The target is a phosphohistidine phosphatase from Geodermatophilaceae.

Target sequence: MAALLLIRHAQAGTAPLDVDRPLTGHGTEQARAIGAWLAERGLVPDRVVVSPARRAVQTWAAAAEGLGSAEPVIDPRIYDNTFDAVLAAIRETPEEVRCLAVVGHNPSIGGLASELAPGVDGFPAGGVAVFELTGTVAALAPGAATLRDVHLPGR

Starting minibinder sequence: MNFGAINFSKRSNKELRDIGSDMVSLRQLTSKIFAAILEELASRKAAIFIIQALNRLVMSGIPAGEEVEKIRERLSKDPEFRKVHENV

Predicted complex (target, then binder):
């Protein structure tokens, strides 16, 4: 079965331009915790799609340290931060991909997670939702995904 | 092209955002029309839809134009807009 990892970037600071907002020090710790959490579970994506926002790029860079995952693909549609744009990016996933990670923003990431698993409520910075898929990643639909696990950084 | 005949007030927030985003994607940006869309969304306090439309524009590299820059500057000082913006 294929897997989908929905990841909201970790805690970010400020910058003159939104796209340039960097992770905070705490955000970098949150991002490394994502990587450790994935490694413990053997969740190693063979495709990673990341928003071009600096905070998303930094989140994955820190999470990926020592993980052995595929190199990330930067996709501006994730920065659109709409449900439709994120889904469009997912629909282009090559058929052979077994584990896709998407690193993006709220409300699009949280909205997609809630659509796939209506009991999901809230999606904190640095959060991860793990879905098991009955079909290919590109064939994603509400009835084709089962929520298997979540990583929710501290309250 | 009669921009005065377009009645944005009858469109949903999603429809307005999508009209703006389509102008960007088709590389047919008219700064006055895009600004009018943002003004309508601002009047509705629909901050997230403004952010989404502006994000598409930023990624395109298309110059926003004077009308859009004035709105962007105004909204950057609005506390309610800033709160939504910080949480994306």

Every structure and every effect on binding described here comes from computational prediction rather than from experiment.

The first mutant carries I48R. In the starting design, which is the initial parent sequence, I48 of binder helix 3 rests against target P107. The change is predicted to leave the binder's hold on the target much looser, and the parent is kept. No reliable binding arrangement emerges for the mutant. A proline ring offers a small nonpolar surface, which probably suits isoleucine better than a long, charged arginine.

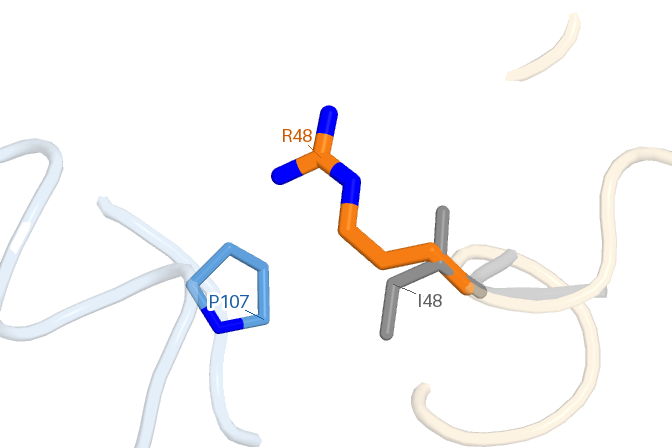
I48R laid onto the parent's pose beside target P107, with the old side chain in gray, the new one in orange and the target in blue. These views use one predicted model apiece and draw its polar contacts as dashes; the text goes by what most predictions agree on, which may be fewer bonds.

N87K alters binder helix 5, where the backbone of N87 hydrogen-bonds to target R8. Engineered into the parent sequence, it loosens predicted binding and is discarded. K87 retains the backbone bond. Elsewhere, binder N55 gains a hydrogen bond to target Y79 and binder V58 meets target V19, while binder R17 and Q52 lose their packing on target T82 and N81, respectively. Those losses may contribute, as may placing a positive charge near an arginine.

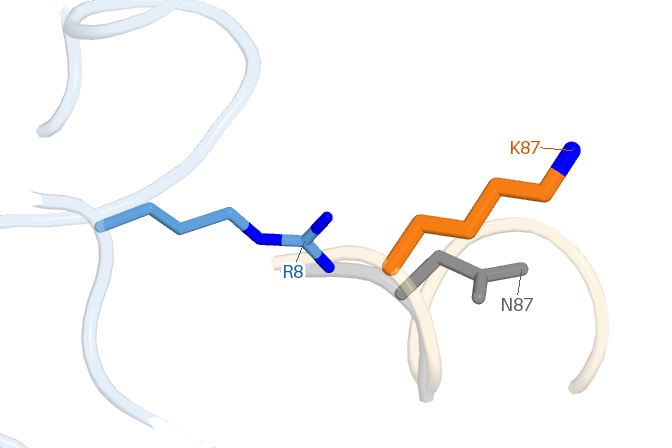
N87K with target R8.

R56E reverses a charge in binder helix 3, where R56 lies against target D80 and forms a salt bridge with it. Against the target, this makes for a far worse binder in the prediction, so R56 stays. The mutant cannot be placed on the target with confidence. The likely cause is that an attractive pair has become two carboxylates that repel each other.

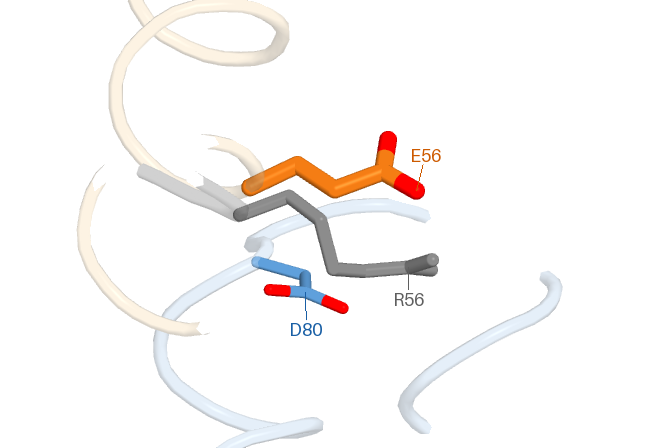
R56E with target D80.

K14A shortens a lysine in binder helix 1 that forms a salt bridge with target D84. It leaves the design a much weaker predicted binder and is not retained. A14 makes no lasting contact, and binder R17 and Q52 again lose their packing on target T82 and N81. New hydrogen bonds from binder N55 to target Y79 and from the backbone of binder H85 to target R21 do not compensate. A positive charge near this acidic part of the target appears to help.

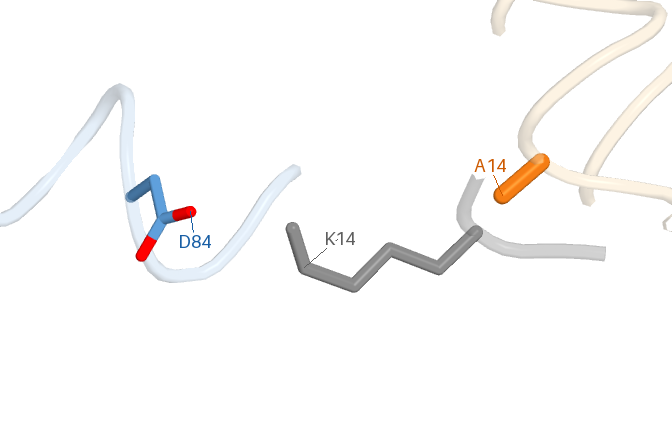
K14A with target D84.

I48T puts threonine in place of the binder isoleucine that touches target P107. The modelled grip is far looser than that of the parent sequence, which stands. As with arginine, no dependable complex results. Threonine keeps the branched shape but is shorter and carries a hydroxyl, so both substitutions point to a need for a nonpolar side chain of about isoleucine's size.

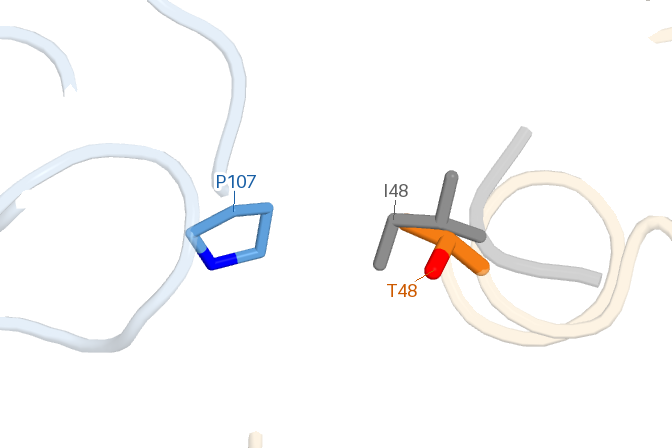
I48T with target P107.

D22E lengthens an acidic side chain in binder helix 1 that has no stable contact with the target. Introduced into the parent, it tightens predicted binding, and this mutant becomes the parent sequence. E22 makes no stable contact either, so the interface does not explain the gain. Glutamate generally favors helices more than aspartate does, and it may steady helix 1.

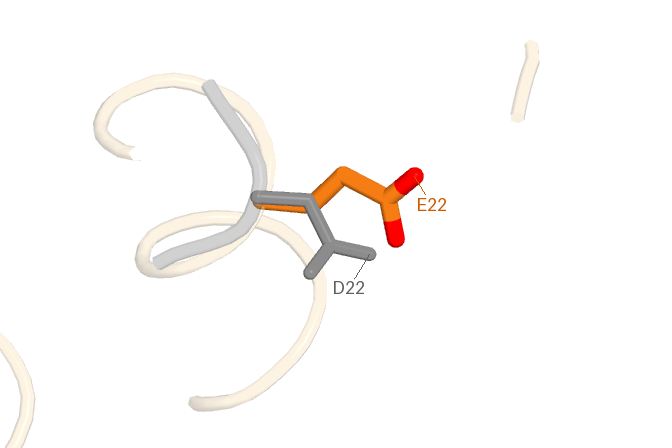
D22E, with no target residue near enough to be drawn.

Q28E adds a negative charge in a binder loop, where Q28 has no regular partner on the target. The result is an essentially unchanged binder by prediction, and the parent keeps Q28. E28 also finds no partner. Binder R56 loses its packing against target D80, though not the salt bridge, which suggests that the charge pairing is the more important part of that contact.

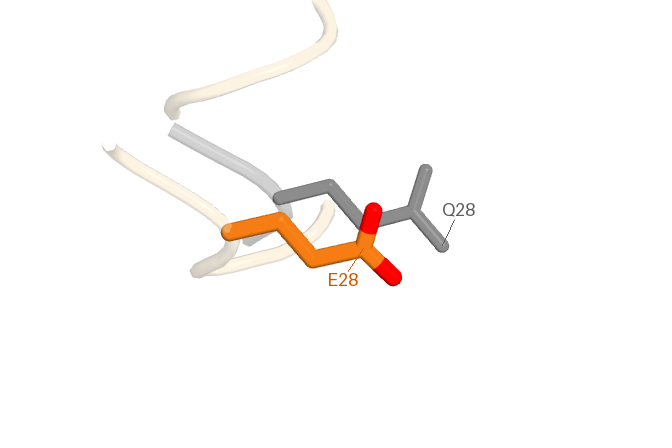
Q28E, with no target residue within drawing range.

V88A trims the binder's last residue, whose backbone in the current parent hydrogen-bonds to target H9, R21 and R55. The change leaves a stronger predicted binder and joins D22E in the parent sequence. A88 keeps the bonds to target H9 and R55 but not the one to R21, so the contacts alone do not account for the improvement. Because this residue binds through its backbone, a smaller side chain may simply let the chain end settle more easily.

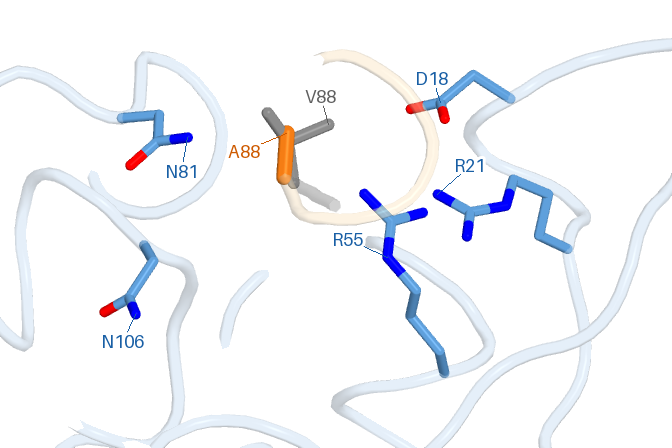
V88A among target D18, R21, R55, N81 and N106.

E73R reverses a charge in binder helix 4, at a position with no persistent target contact. The computed hold on the target remains about as it was, and the change is not carried forward. R73 likewise stays out of the interface. Unlike the reversal at binder position 56, this one breaks no pairing with the target, which probably explains the tolerance.

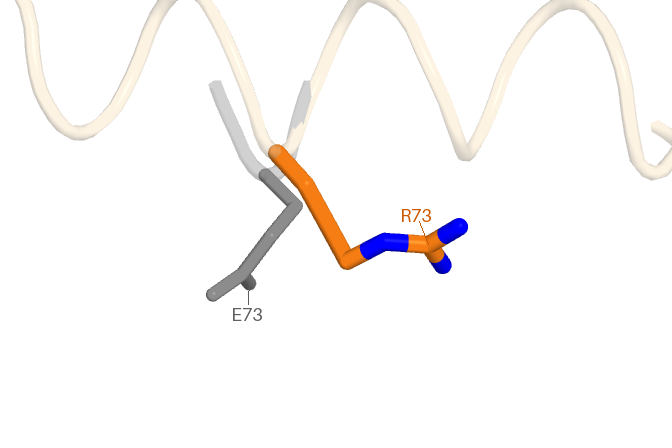
E73R, with no target residue close enough to show.

S21M replaces a small serine in binder helix 1 that makes no consistent contact with the target. Built into the parent sequence, it strengthens predicted binding and is adopted alongside D22E and V88A. M21 now packs against target D80 and T82. Its long, flexible side chain seems to span a gap that serine cannot, adding contact beside a stretch of the target already engaged by binder Q52 and R56.

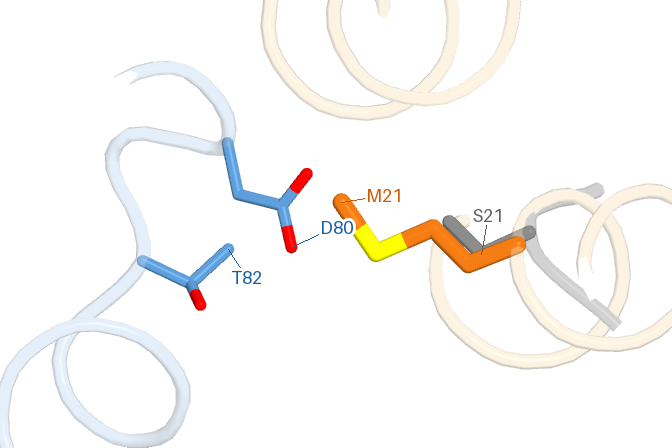
S21M with target D80 and T82.

V58E changes a valine in binder helix 3 that, in the current parent, leans on target Y79. It makes for a binder predicted to be about as good, and V58 remains. E58 still touches target Y79 and also reaches target V19, as binder M59 now does. The methylene groups of glutamate can evidently stand in for valine, and the added packing may be offset by the cost of bringing a charge near nonpolar groups.

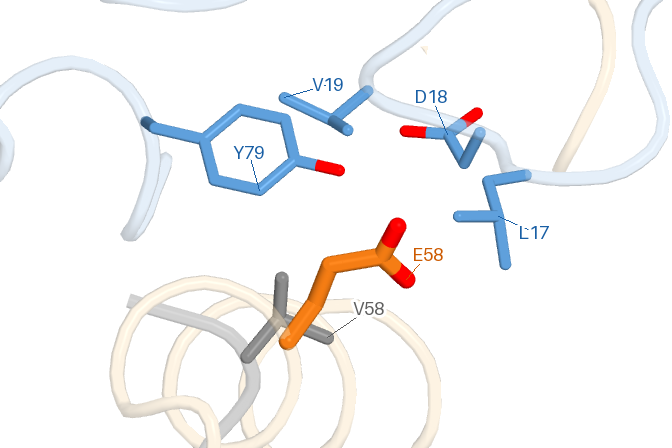
V58E with target L17, D18, V19 and Y79.

N55D swaps an amide for a carboxylate in binder helix 3, where N55 packs against target Y79 and hydrogen-bonds to its backbone. The design becomes a far weaker binder in the prediction, and the parent sequence is retained. No trustworthy pose is found. Aspartate has nearly the same shape as asparagine, but its side chain cannot donate a hydrogen bond and brings a negative charge close to target D80. Either could explain the loss.

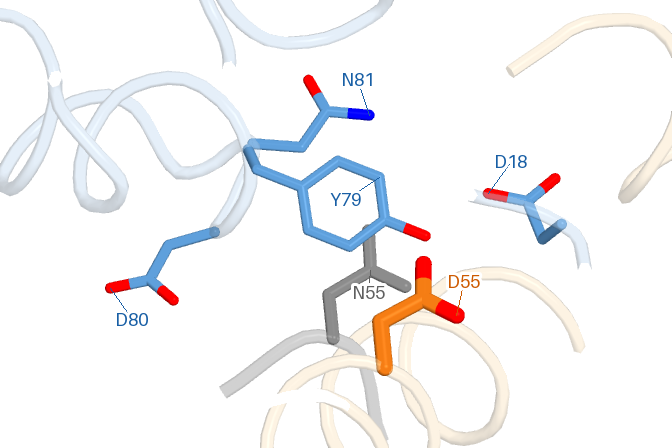
N55D with target D18, Y79, D80 and N81.

M21Y places an aromatic ring where the binder's methionine contacts target D80 and T82. Predicted binding is much looser than for the parent, so methionine stays. The mutant has no well-defined position on the target. The space that accepts a flexible, unbranched chain is probably too confined for a broad, rigid ring.

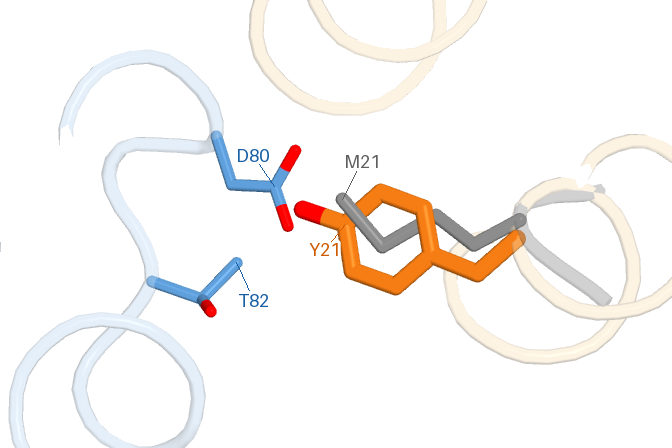
M21Y laid onto the parent's pose, with target D80 and T82.

Q52N removes one methylene group from a glutamine in binder helix 3 that hydrogen-bonds to the backbone of target N81 and packs against N81 and T82. In the parent background, it sharply weakens modelled binding and is dropped. The prediction yields no convincing complex. Since the amide is preserved, reach is the likely problem: asparagine may be too short to make the same bond and cover the same surface.

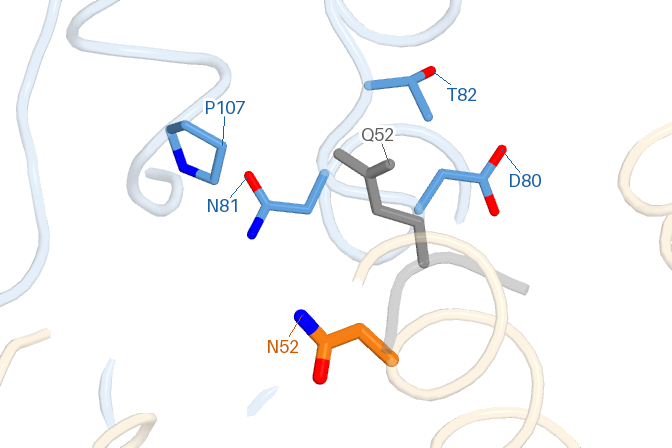
Q52N laid onto the parent's pose, with target D80, N81, T82 and P107.

M59N exchanges a methionine in binder helix 3 that nestles against target P52, P76 and Y79. This makes for a worse predicted binder, and the parent sequence keeps M59. N59 still touches target P76 and Y79 and forms hydrogen bonds to the P76 backbone and to target D80. However, it loses target P52, and binder M21 loses target D80. On a patch made of two prolines and a tyrosine, new hydrogen bonds apparently do not repay the loss of nonpolar packing.

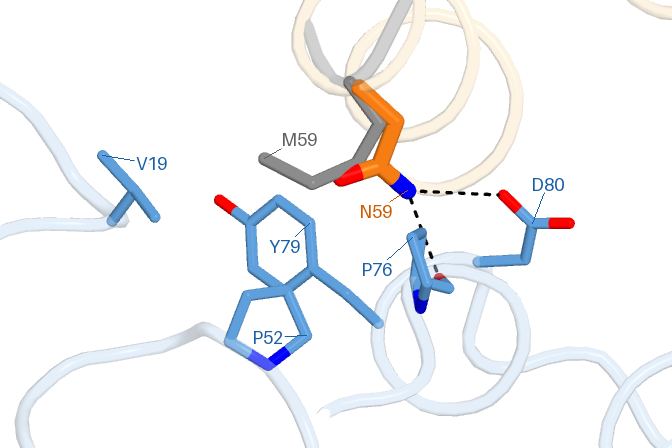
M59N with target V19, P52, P76, Y79 and D80.

M21N substitutes a short amide for the binder methionine that lies against target D80 and T82. It leaves a weaker binder by prediction and is set aside. Like the original serine, N21 maintains no contact with the target. Taken together, the residues tried here suggest that serine and asparagine are too short, tyrosine is too bulky, and methionine has suitable length and flexibility.

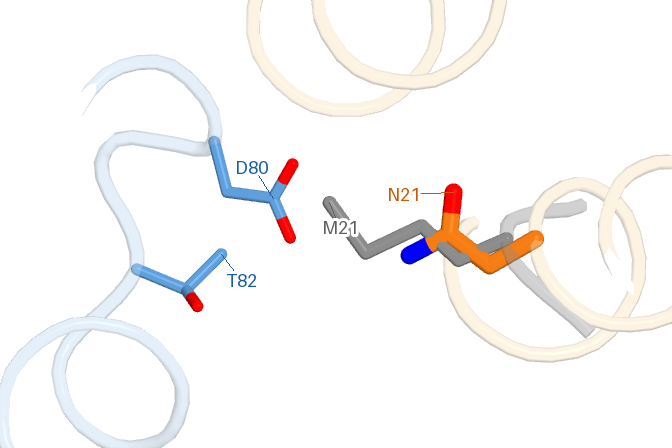
M21N with target D80 and T82.

The best design overall carries S21M, D22E and V88A. It is predicted to bind far better than the starting design, and its interface is modelled with confidence.

Final sequence: MNFGAINFSKRSNKELRDIGMEMVSLRQLTSKIFAAILEELASRKAAIFIIQALNRLVMSGIPAGEEVEKIRERLSKDPEFRKVHENA

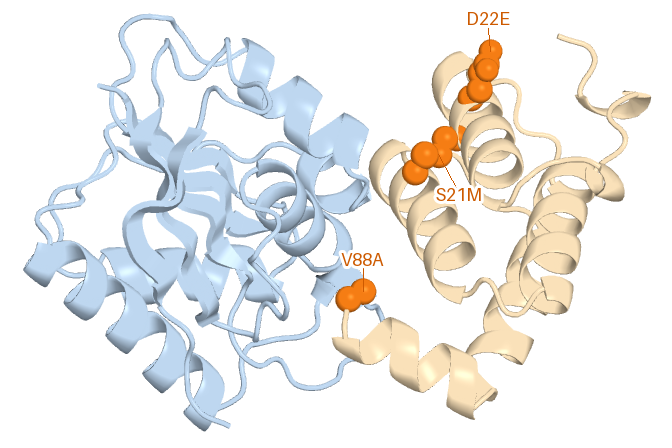
The final complex, with the target in pale blue, the binder in pale orange and the side chains that differ from the start as orange spheres.

The predictions favor a binder whose helix 3 closely matches target Y79 through T82 and the nearby prolines. Nonpolar side chains suit the prolines, with binder I48 on target P107 and binder M59 on target P52, P76 and Y79. The target backbone at N81 and Y79 is best served by neutral amides of suitable length, binder Q52 and N55, and target D80 by the positive charge of binder R56.

In helix 1, the predictions favor a long, flexible methionine at binder position 21, against target D80 and T82, with binder R17 also touching T82. They favor keeping binder K14, although its salt bridge to target D84 is not among the final design's contacts, and prefer glutamate at binder position 22 despite its lack of contact. At the chain end, binder H85 engages target D18, while the backbone of binder residues 86 to 88 bonds to target R8, H9, R21, R55 and H105. Asparagine is preferred to lysine at position 87, and alanine to valine at 88.

The changes to avoid, by these predictions, are negative charge at binder positions 55 and 56, polar replacements at 48 and 59, a shorter side chain at 14 or 52, and either a ring or a short polar side chain at 21. Binder positions 28, 58 and 73 tolerate the charged residues tried, with no expected gain in binding.